Scientist: The target is the PEP-CTERM protein-sorting domain-containing protein from the Telluria group.

Target sequence: MQATLIRTAFAAALLCSGAAQAGTIDTHAFTLDSAGDGPAADIALIGDDANRATFSLDGLMRHMHSSVDSAGVPSASTDSPAQAGYGIGVKSGYRITGLTISGTFSGSLAPADGGAAGNDIGLSFVAWPPGQVPLWSNYAHAVDLDGDHAFSVTLGTQALRGEFLLGVLGSATASADSALFHDDATDTDSWLGSAAQVRVGNLVLTVDVAPVPEPQAWLMLLGGMGALGAWRRRVSAARNASQQ

Starting nanobody sequence: QVQLQESGGGLVQAGGSLRLSCAASGNIFNIIIMGWYRQAPGKERELVASIIGRIFTNYADSVKGRFTISRDNAKNTVYLQMNSLKPEDTAVYYCAAIRYREGDLNPYVASDYDYWGQGTQVTVSS

Colleague: The structures and outcomes here are all computed predictions, not measurements.

Scientist: What does Arg54Tyr do in the binder's CDR2?

Colleague: It is predicted to be harmless but no improvement, so the starting design remains our template. Tyrosine keeps arginine's contact with target Gln83 and adds Leu169, but the pose shifts and hydrogen bonds to target Ser137 and His141 disappear, perhaps offsetting the gains.

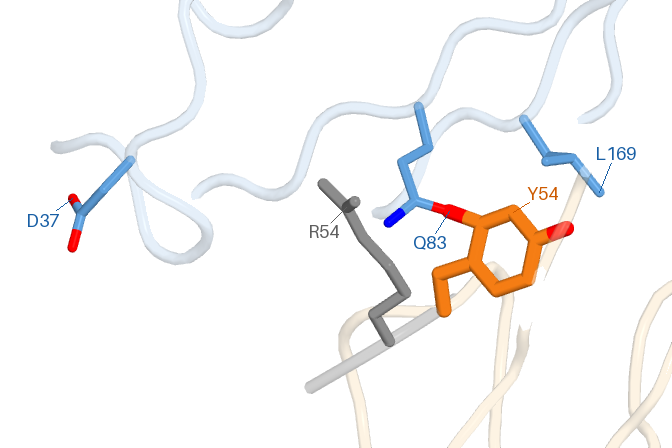
Arg54Tyr near target Gln83 and Leu169, with the old side chain gray, the new one orange and target residues blue. Dashes in these pictures mark polar contacts in a single prediction; a bond that most other predictions lack is treated as absent in the text.

Scientist: And Tyr108Leu, in CDR3?

Colleague: That mutation is computed to be unfavorable, so tyrosine stays. It lies against target Ile6, Arg7 and Val133. The smaller leucine may not cover that patch, but the mutant cannot be placed reliably enough to tell.

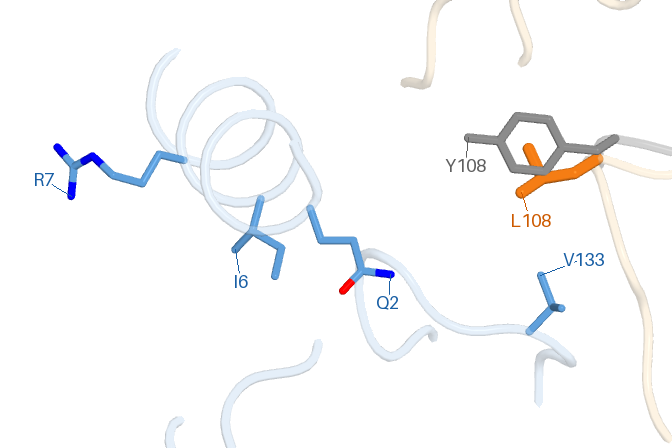
Tyr108Leu with target Ile6, Arg7 and Val133.

Scientist: What about Tyr100Arg in the same loop?

Colleague: It is predicted to be very helpful and gives the new template. Tyrosine touches target Tyr139 and hydrogen-bonds to His141; arginine lies along Ser124 and Tyr139. The pose shifts, and CDR2 gains contacts with target Leu166 and Leu169 and a backbone hydrogen bond to Gln83. A flexible side chain may let the whole binder settle better.

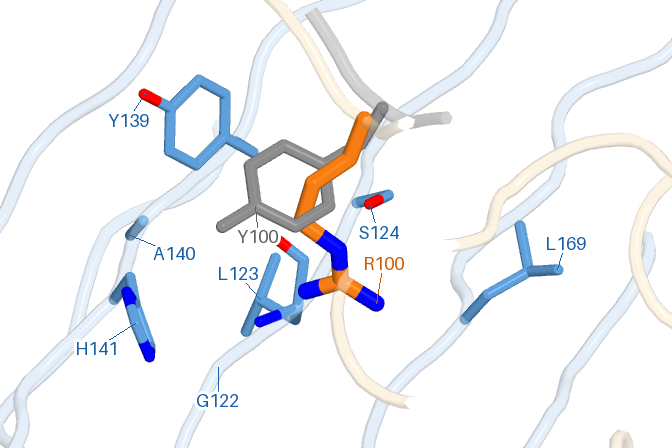
Tyr100Arg with target Ser124, Tyr139 and His141.

Scientist: How does Glu102Trp fare?

Colleague: It is computed to be strongly unfavorable and is dropped. This CDR3 glutamate rests against target Asn138. A bulky ring may not fit there, though the mutant has no dependable pose to confirm that.

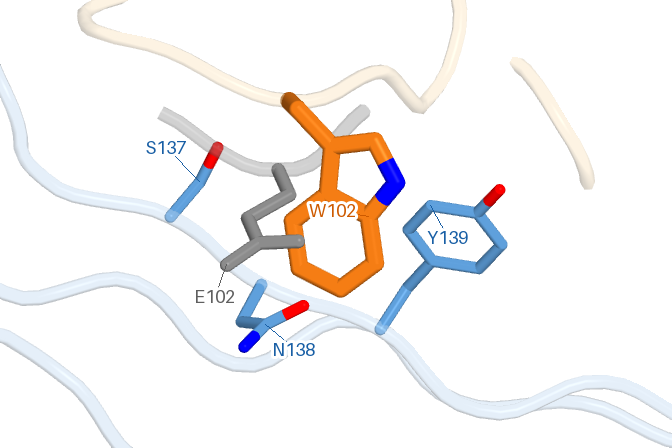
Glu102Trp, overlaid on the template's pose, with target Ser137, Asn138 and Tyr139.

Scientist: And Ile33Val, in CDR1?

Colleague: The prediction is neutral, and the template stands. Isoleucine only grazes target Leu135, and the shorter valine makes no consistent contact, so there seems little to lose.

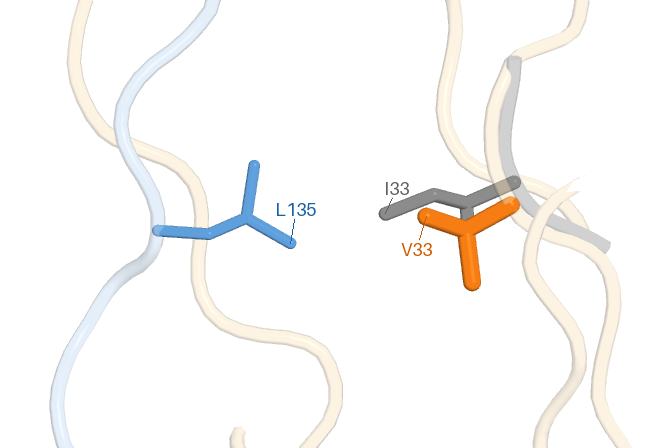
Ile33Val beside target Leu135.

Scientist: What happens with Arg100Phe?

Colleague: It is predicted to be very harmful, so arginine stays. Where arginine meets target Ser124 and Tyr139, phenylalanine offers a rigid ring with no charge or hydrogen-bond donor. Those differences may matter, but the mutant's placement is too uncertain to say which.

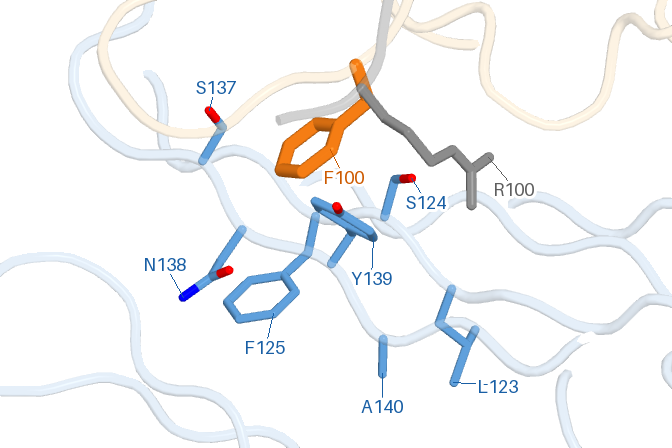
Arg100Phe with target Ser124 and Tyr139.

Scientist: What does Phe56Glu do in CDR2?

Colleague: It is computed to be favorable and is carried forward. Phenylalanine spreads over target Gly85, Trp128 and Leu165 through Gly167. Glutamate keeps only Trp128 and Leu165, while binder Ile55 picks up Gly85. Its methylene groups may supply enough packing while its charge faces water, but the contacts alone don't explain the gain.

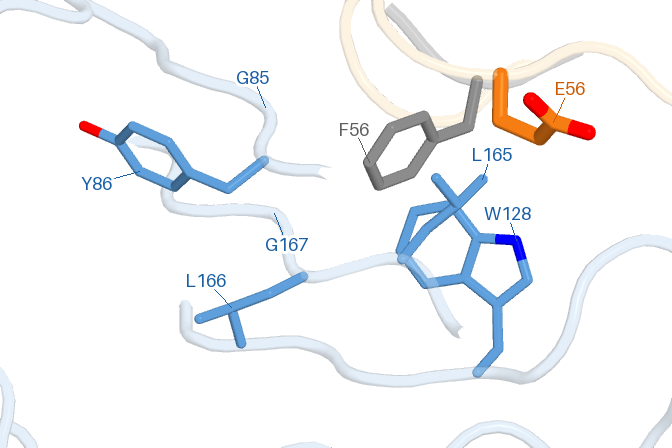
Phe56Glu with target Gly85, Trp128 and Leu165.

Scientist: And Glu102Ala?

Colleague: That is predicted to be harmful, so glutamate remains. Alanine touches target Tyr139 instead of Asn138, the pose moves, and binder Arg100 loses the hydrogen bond it makes to target His141 in this template. Glutamate may help position the loop.

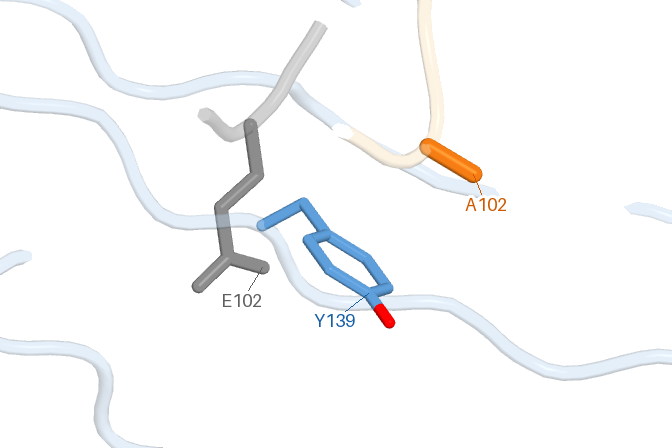
Glu102Ala near target Tyr139, with the old binder overlaid on the new pose.

Scientist: How about Ile52Phe, in CDR2?

Colleague: It is computed to make little difference and is not kept. Isoleucine contacts target Trp128 and Leu135; in a shifted pose, the ring reaches Val126, Trp128, Gly167 and Leu169. This hydrophobic patch appears to accept extra bulk without rewarding it.

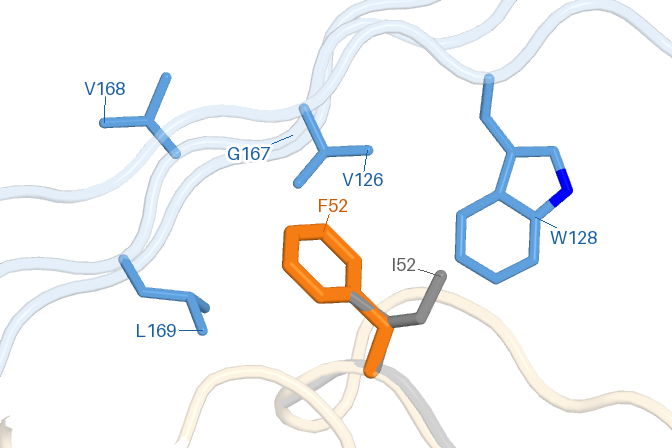
Ile52Phe with target Val126, Trp128 and Leu169, the old binder overlaid on the new pose.

Scientist: What does Glu102Asp do?

Colleague: It is computed to be unfavorable, leaving the template unchanged. Aspartate preserves both the charge and the contact with target Asn138, so the contacts offer no clear cause. Taken with tryptophan and alanine, it suggests that glutamate's particular length and shape matter.

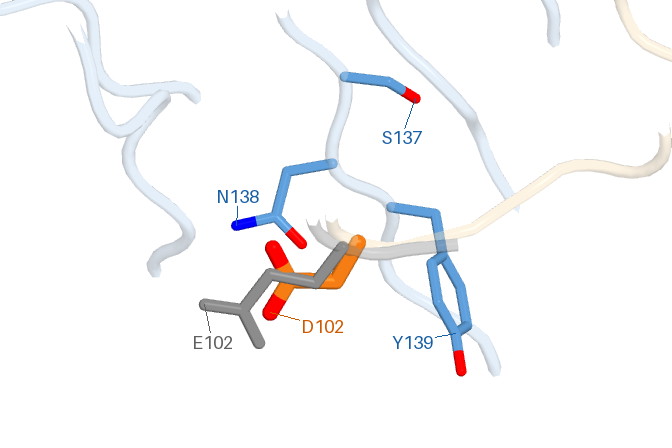
Glu102Asp with target Ser137, Asn138 and Tyr139.

Scientist: And Ile52Leu together with Leu105Ile?

Colleague: The pair is predicted to be helpful, and both enter the template. Binder Leu52 keeps target Trp128 and trades Leu135 for Val126 and Leu169. In CDR3, Ile105 retains the backbone hydrogen bond with target Leu135, while its packing moves from that residue to Ser137. Binder Ile55 also gains target Leu165 and Leu169, although Arg100 lets go of target His141. The altered branching may improve the hydrophobic fit, but neither mutation can be credited alone.

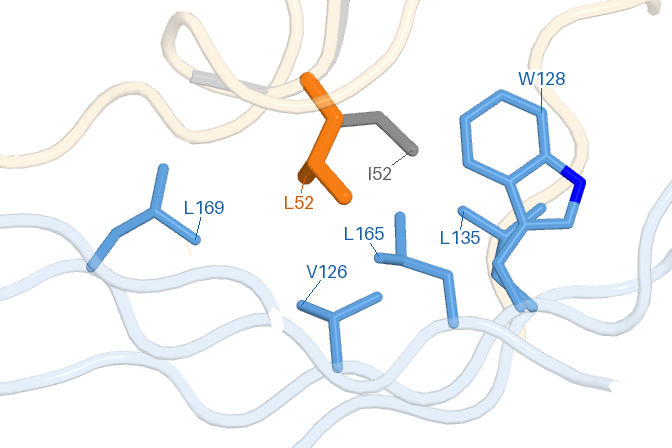
Ile52Leu with target Val126, Trp128, Leu135 and Leu169.

Scientist: What about Gly53Tyr, in CDR2?

Colleague: This mutant is computed to be highly unfavorable and is set aside. Glycine just brushes target Gln83 and Leu169. Tyrosine presses against both, but binder Ile55 loses target Ala84 and Leu169, and binder Phe29 loses target Thr173. The ring may crowd its neighbors, or the loop may need glycine's backbone freedom.

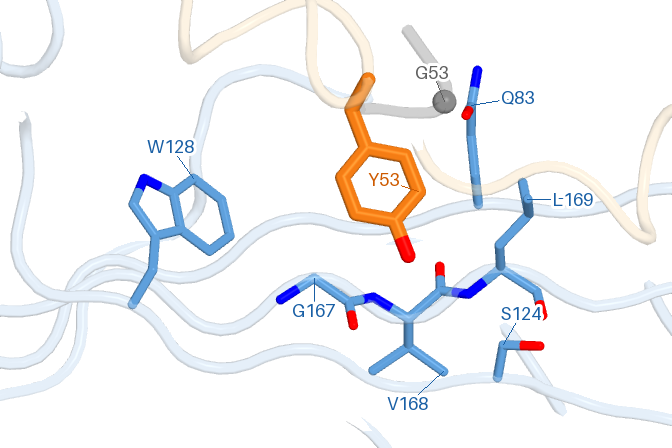
Gly53Tyr with target Gln83 and Leu169.

Scientist: How does Arg100Tyr fare in this template?

Colleague: The reversion is predicted to be very harmful, so arginine is retained. Tyrosine keeps target Tyr139 and adds Ser124 as the pose shifts, which doesn't account for the loss. Still, both aromatic residues tried here fare much worse than arginine, suggesting a need for flexibility or positive charge.

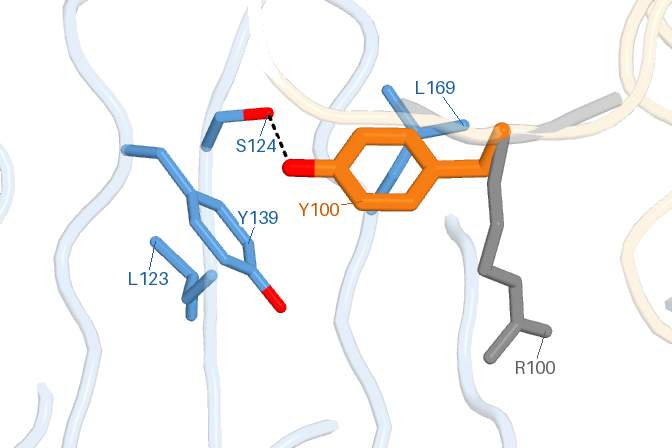
Arg100Tyr with target Ser124 and Tyr139, the old binder overlaid on the new pose.

Scientist: And Arg54Tyr with Glu56Phe?

Colleague: Together they are computed to be unfavorable, and neither is kept. Binder Tyr54 preserves the backbone hydrogen bond to target Gln83 and adds packing there. Binder Phe56 keeps target Trp128 and exchanges Leu165 for Gly85 and Leu166, while neighboring Ile55 loses target Leu165 and Leu169. The earlier single mutants point toward position 56, though they come from different templates.

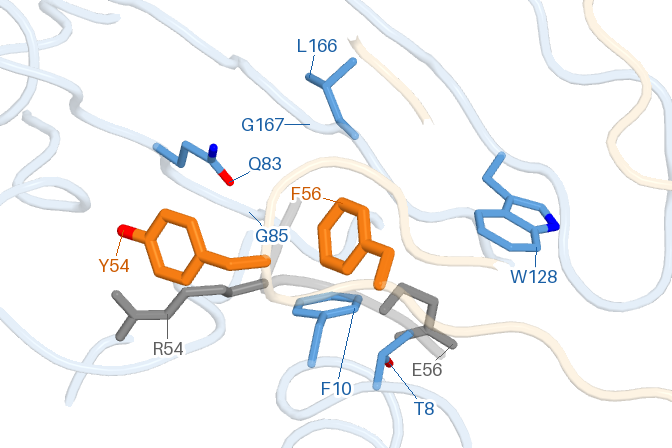
Arg54Tyr and Glu56Phe with target Gln83, Gly85, Trp128 and Leu166.

Scientist: Which design comes out best overall?

Colleague: The one carrying Ile52Leu, Phe56Glu, Tyr100Arg and Leu105Ile. It is computed to be far more favorable than the start, with a confidently predicted interface.

Its sequence: QVQLQESGGGLVQAGGSLRLSCAASGNIFNIIIMGWYRQAPGKERELVASILGRIETNYADSVKGRFTISRDNAKNTVYLQMNSLKPEDTAVYYCAAIRRREGDINPYVASDYDYWGQGTQVTVSS

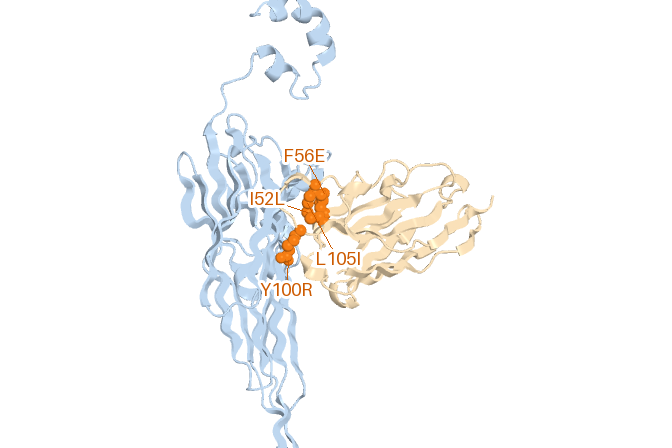
The final complex, with the target pale blue, the binder pale orange and side chains that differ from the start as orange spheres.

Scientist: So what does this target want from a binder?

Colleague: The predictions favor covering its exposed strands with hydrophobic packing and backbone hydrogen bonds. Aliphatic side chains at binder positions 52 and 55 cover target Val126, Trp128, Leu165 and Leu169, while binder Phe29 rests on the patch around target Pro81 and Thr173. Binder Gly103 and Ile105 pair backbone to backbone with target Ser137 and Leu135.

Around that core, they favor a binder with glycine at 53, glutamate at 56 and 102, arginine at 100 and tyrosine at 108. They disfavor aromatic rings at 53, 56, 100 and 102, shorter side chains at 102, and leucine at 108. Touching more of the target does not by itself improve predicted binding.